# Reading a nanobody's interface with a YciI family protein

Our starting design is a 120-residue nanobody, modelled against a YciI family protein from Bacillaceae.

Target sequence: MAYFAAILEMKQKELNDLYRPQHLEFLKQLEKEGKVYKKGPFLDGSGGLVIYIADNYDEAKLLAEQDPYIIYGVRSLDLRQWGIV

Starting nanobody: QVQLQESGGGLVQAGGSLRLSCAASGRTLNIYAMAWFRQTPGKEREFVAAIDWRDGSTLYADSVKGRLTISRGNAKNTVSLQMNVLKPDDTAVYYCAAKLDPDDWEYKYWGQGTQVTVSS

The two are predicted to dock like this:
Amino acid sequence: MAYFAAILEMKQKELNDLYRPQHLEFLKQLEKEGKVYKKGPFLDGSGGLVIYIADNYDEAKLLAEQDPYIIYGVRSLDLRQWGIV
Amino acid sequence: QVQLQESGGGLVQAGGSLRLSCAASGRTLNIYAMAWFRQTPGKEREFVAAIDWRDGSTLYADSVKGRLTISRGNAKNTVSLQMNVLKPDDTAVYYCAAKLDPDDWEYKYWGQGTQVTVSS
């Protein structure tokens, strides 16, 4: 079990409102499954952060790439393993 | 449902100061964060400063660090922007923005803007 930081920066702003309900439902479902540690927006309005819980990077990538924001190109994905202390 | 009203804009000479204020009103108001943005004609709206309502921490654009200060106002649900050592490049319409829902990752609530004009 490890922690993976997914930075989601805006890519296609005009699509954000369209896919926001699906994105929120995606995160809600993963939170119920214990696969999201923390999440929240950046205060400058540029994007947000999701911390996934997974066994390895490939599993985390599969989870993160299922996000509607990533699937439909609304936001970019920068995914890194996080050495939480 | 939520309304934001800016005040305090105006004309000021370079090197001068202004204090902007923004009051949020509406039913069931639970502010998560408030921010200031600015826009000049022909350019995209630019982030200036934000304050996290939970812990009071602040964030500034590099272009305004050390000159502009965001703070919570004395009145409930009010944010201020103290603007010092103003430059002609600070001339813009200044917009107040708010986040009320931590699940909404964008600023959804905006004021109508207040003009700040800095003359040489």

The nanobody lays its CDR3 loop across the target's strands and neighboring helices, while CDR2 and part of the framework cover a target loop at L43 and D44. Numbering runs sequentially along each chain, without an antibody scheme.

Every structure and binding effect here comes from computation, not experiment. Each variant is compared with the parent, the best design so far.

## P102F and D103P

Would P102F with D103P be a step backward? Yes, predicted binding worsens. In the parent's CDR3, P102 grazes target P41, while D103 rests on target L24 and forms a salt bridge with K39. The variant has no reliable pose. Losing the charge or relocating a rigid proline could be responsible.

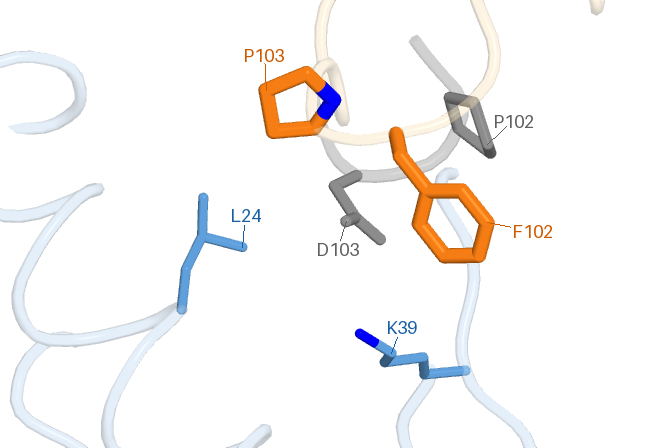
P102F and D103P near target L24 and K39, with old side chains gray, new ones orange and target residues blue. The close-ups each come from a single predicted structure, whose polar contacts are dashed; the text goes by what most predictions agree on, which may be fewer bonds.

## D52L and Y107F

What would you anticipate from D52L with Y107F? A steep decline in predicted binding. D52 in CDR2 and Y107 in CDR3 both lie against target L43, and Y107 also touches G45 and hydrogen-bonds to the L43 backbone. Phenylalanine keeps the ring but drops the hydroxyl. With two mutations and no dependable pose, neither can be singled out.

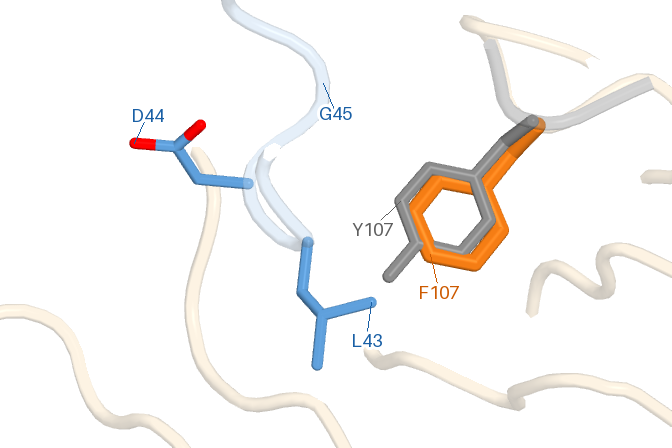
Y107F beside target L43, D44 and G45.

## W105M

Does W105M make the nanobody stickier? No, it is predicted to be less sticky. The parent's W105, in CDR3, nestles among target L8, H23, G40, P41, G48, V50 and R75. The methionine variant cannot be placed with confidence, suggesting that this parent relies on the broad ring to settle its loop.

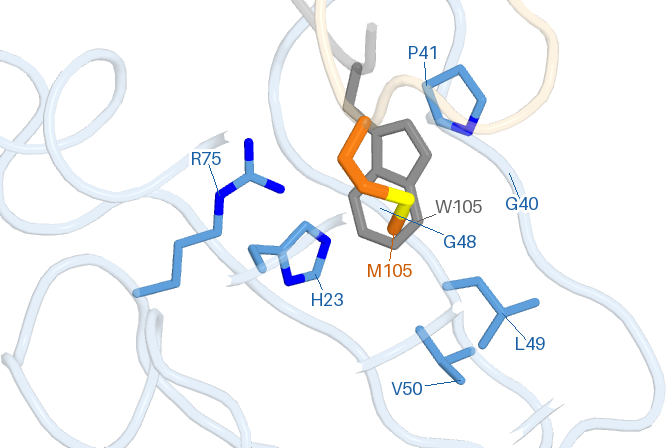
W105M among target H23, G40, P41, G48, L49, V50 and R75.

## Y32N

Might Y32N bind more poorly? Yes, poorer binding is expected. Y32 in CDR1 leans on target P41, a familiar pairing of aromatic ring and proline. Small, polar asparagine offers no such face, and the pose becomes uncertain.

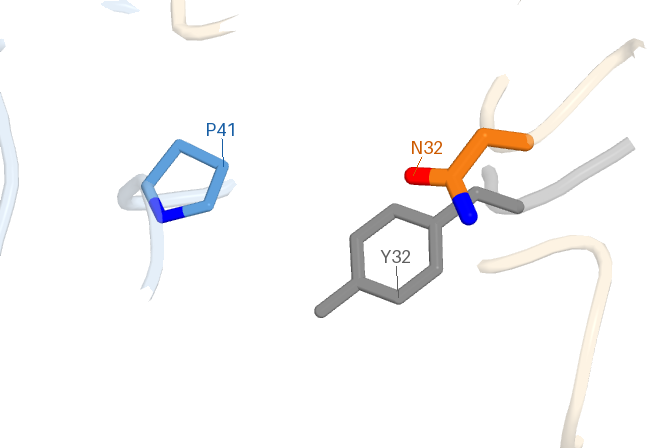
Y32N next to target P41.

## E106Y and Y107T

Do E106Y and Y107T compromise recognition? Yes, severely, according to the prediction. The parent's E106, in CDR3, hydrogen-bonds to target N16 and pairs with R20, despite the like-charged D17 nearby. The variant gives up both that acid and the ring covering target L43 and G45. No clear pose emerges, and either loss could matter.

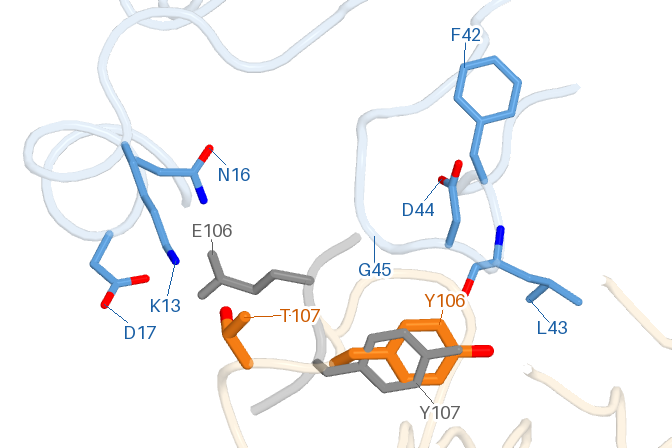
E106Y and Y107T laid onto the parent's pose, near target N16, D17, L43 and G45.

## Y32V

What does Y32V do to affinity? It lowers the predicted affinity. Valine is nonpolar but much shorter than tyrosine, so it may fall short of target P41, though the model is too unsure of the pose to tell.

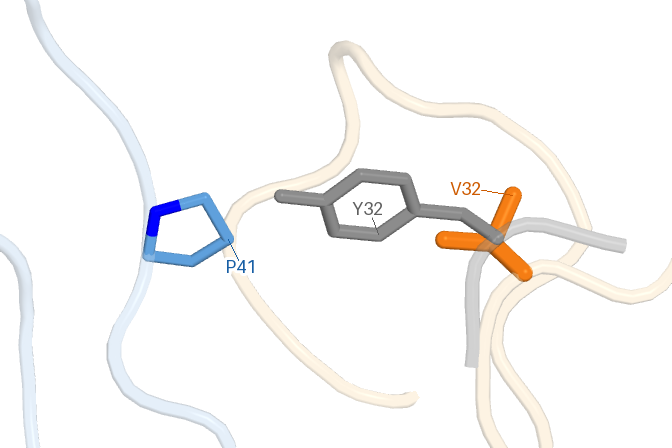
Y32V beside target P41.

## Y32I

Would Y32I be a step backward? Yes, modelled binding weakens, again without a trustworthy pose. Isoleucine adds a carbon over valine, yet greasy bulk apparently cannot replace this parent's flat ring against target P41.

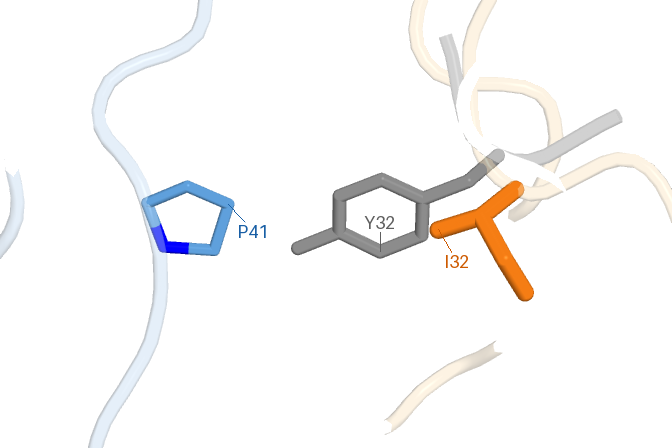
Y32I near target P41.

## L59H

If you tried L59H, what would you expect? The prediction is a decline. L59 in CDR2 presses against target L43 and D44. The variant's placement is unresolved, but the more polar histidine is plausibly a poorer partner for the target's leucine.

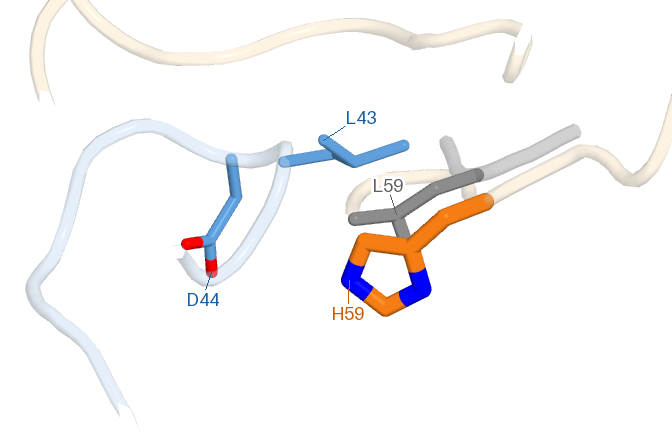
L59H alongside target L43 and D44.

## Y32T and D103N

Do Y32T and D103N make the binder stickier? No, the computed grip loosens. Threonine removes the ring that meets target P41, and asparagine removes the charge that pairs with target K39. No firm pose results. Since other Y32 replacements do poorly alone, this says little about D103 itself.

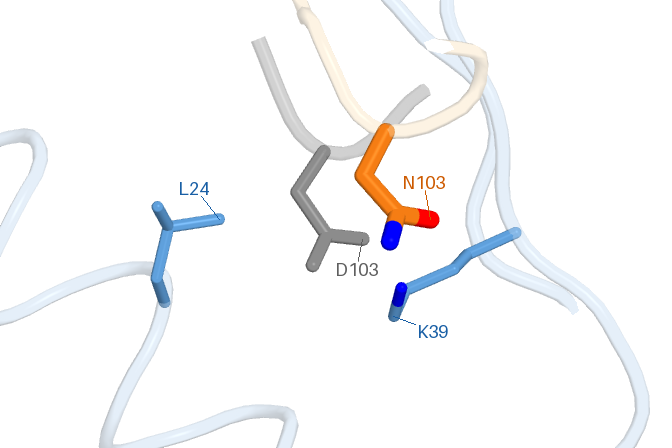
D103N near target L24 and K39.

## K108R

Might K108R bind more poorly? No, it should bind better. K108 in CDR3 sits near the like-charged target R20. Arginine keeps that neighbor but also forms a salt bridge with target D17, perhaps thanks to its longer reach. Elsewhere, W105 picks up target L49 and D103 leaves target L24. This variant becomes the parent.

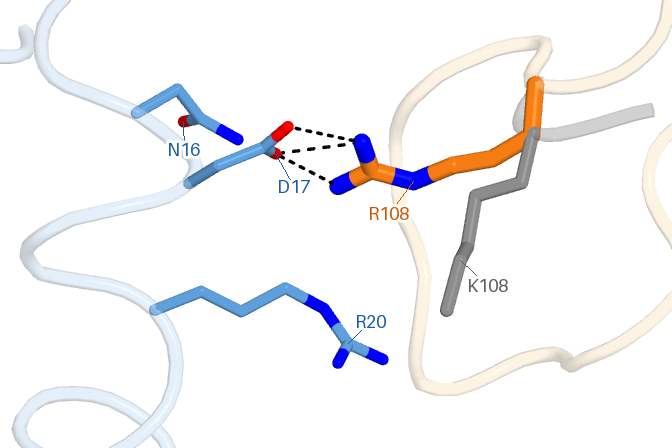
K108R facing target N16, D17 and R20.

## K99L

Does K99L compromise recognition? No, predicted recognition improves. K99 in CDR3 rests on target P41, whereas leucine only brushes P41 and L43. Removing a charge from this nonpolar patch may let the interface resettle.

The nanobody's A33 now meets target L43, D103 returns to L24, and W105 reaches L27. Meanwhile, Y32 and W105 let go of target P41, and D104 loses its salt bridge with R20. K99L is carried forward.

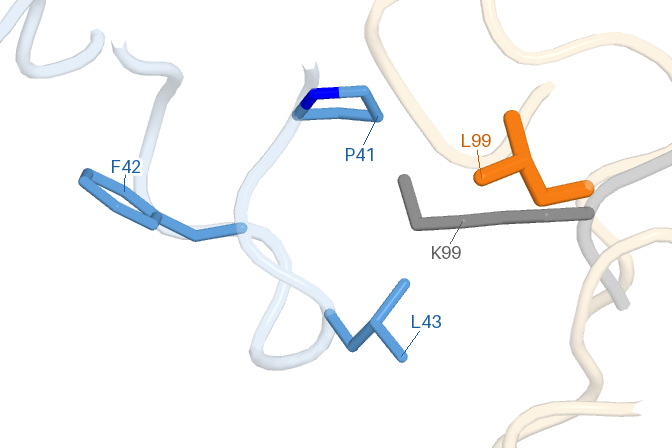
K99L by target P41, F42 and L43.

## D104S and E106R

What do D104S and E106R do to affinity? They lower it in the model. In CDR3, D104 has a backbone hydrogen bond with target R20, while serine hardly reaches it. R106 pairs with target D17, and R108 regains its own lapsed bridge there, but E106's hydrogen bond to N16 and salt bridge to R20 disappear. Pairing with D17 seems not to cover the combined losses.

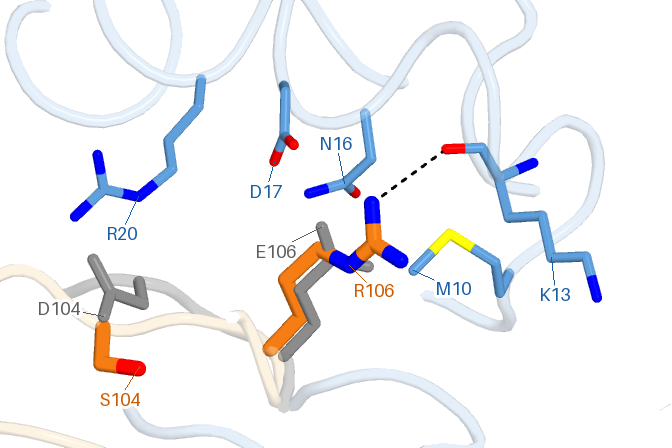
D104S and E106R near target N16, D17 and R20.

## R108V

Would R108V be a step backward? Yes, predicted binding worsens. In this parent, R108 lies along target R20 despite their shared charge. Valine removes the repulsion but also most of the contact, and D103 slips off target L24. Reach appears to matter more here than avoiding a like charge.

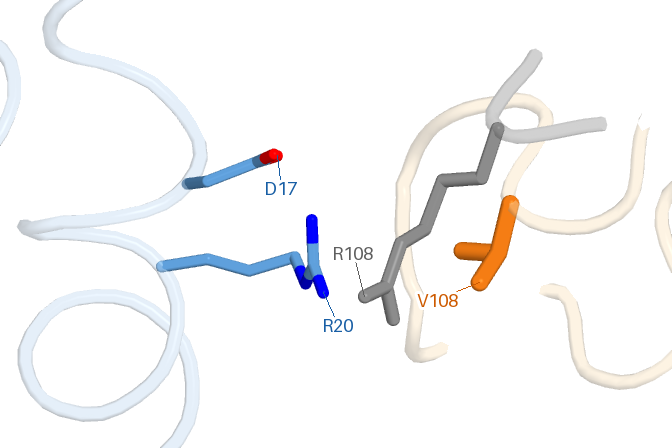
R108V opposite target D17 and R20.

## W105M with L99 and R108

What would you anticipate from W105M in the current parent? An improvement in predicted binding. Methionine keeps tryptophan's contacts with target H23, L27, K39, G40 and G48, while shedding L8, L49 and V50. Elsewhere, D52 loosens from target L43, and D103 leaves L24 and approaches the like-charged E31.

These contacts don't explain the gain. The same mutation hurts the starting design, so K99L, K108R or both have presumably changed what fits here. M105 joins the parent.

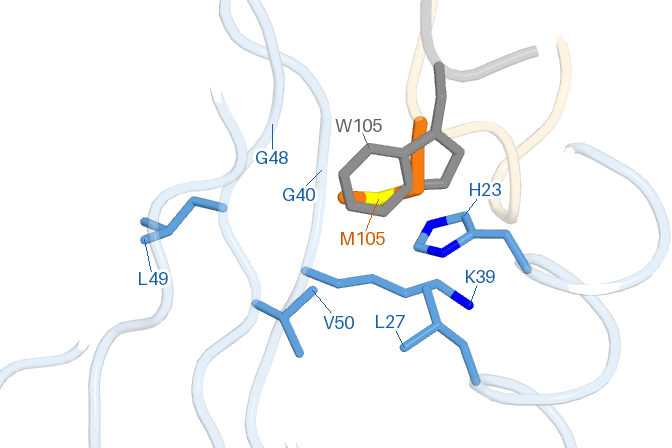
W105M among target H23, L27, K39, G40, G48, L49 and V50.

## D52N

Does D52N make the nanobody stickier? No, it is predicted to be about equally sticky. Aspartate and asparagine both just skim target L43, so the charge seems to matter little. The parent keeps D52.

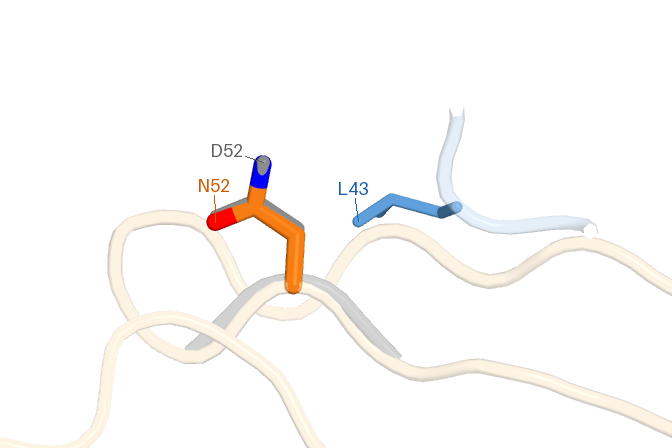
D52N near target L43.

## N30G and E106D

Might N30G with E106D bind more poorly? No, better binding is expected. Position 30 in CDR1 makes no lasting target contact with either residue. The shorter D106 keeps the hydrogen bond to target N16 and the salt bridge to R20, stays near D17, and drops the bridge that E106 makes to R75 in this parent. The contacts offer no clear reason for the gain, and the credit cannot be divided. Both mutations are kept.

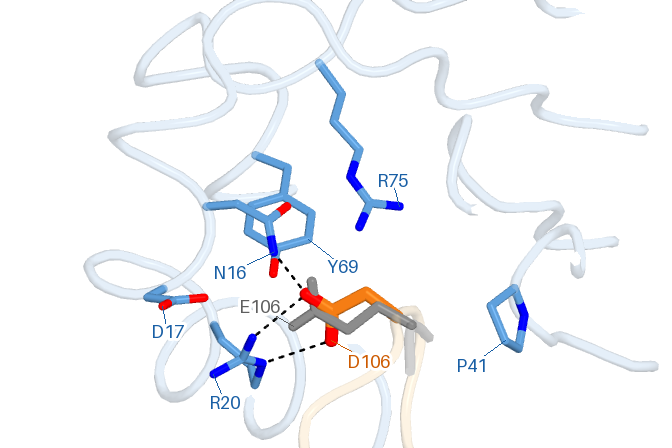
E106D near target N16, D17, R20 and R75.

## D106L

Does D106L compromise recognition? Yes, predicted binding falls sharply. Leucine is about aspartate's size and touches target M10 and N16, but it can neither hydrogen-bond to N16 nor pair with R20.

The effects spread: the nanobody's A33 loses target L43, M105 loses L27, and framework E44 loses a salt bridge with K13. Contacts gained by Y32, D103 and D104 with target P41, K39 and R20, respectively, do not compensate. The acid probably helps hold the loop in place, and the parent keeps it.

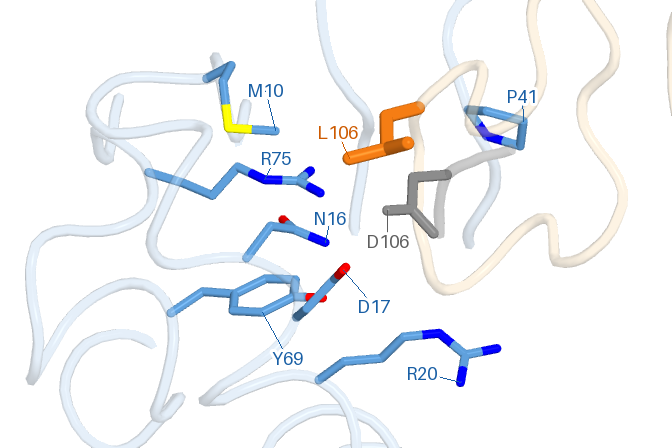
D106L near target M10, N16, D17 and R20.

## What this target wants

The best design carries N30G, K99L, W105M, E106D and K108R. It has a confidently modelled interface and is predicted to bind far better than the start.

Its sequence: QVQLQESGGGLVQAGGSLRLSCAASGRTLGIYAMAWFRQTPGKEREFVAAIDWRDGSTLYADSVKGRLTISRGNAKNTVSLQMNVLKPDDTAVYYCAALLDPDDMDYRYWGQGTQVTVSS

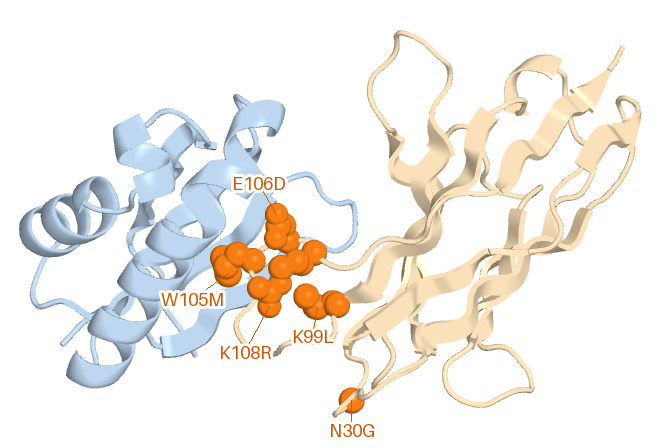
The whole final complex, with the target pale blue, the nanobody pale orange and side chains that differ from the start as orange spheres.

On the helical side, the predictions favor an acid at nanobody position 106, engaging target N16 and R20, and a long arginine at 108, lying against R20. The nanobody's D103 and E44 add salt bridges to target K39 and K13, though neither is tested alone.

Over target P41 and L43, they favor nonpolar side chains: leucine at nanobody positions 59 and 99, supported by A33 and A50. The framework's F37 and F47 cover target D44. Y107 supplies both packing and a hydrogen bond at target L43, although it is only ever changed alongside another residue.

Position 105 needs a hydrophobic side chain against target H23, L27, G40 and G48, with methionine favored over tryptophan in the design carrying L99 and R108. The predictions argue against shrinking Y32 while it rests on target P41, putting histidine at 59, shortening 108 to valine and, most clearly, trading the acid at 106 for a nonpolar side chain.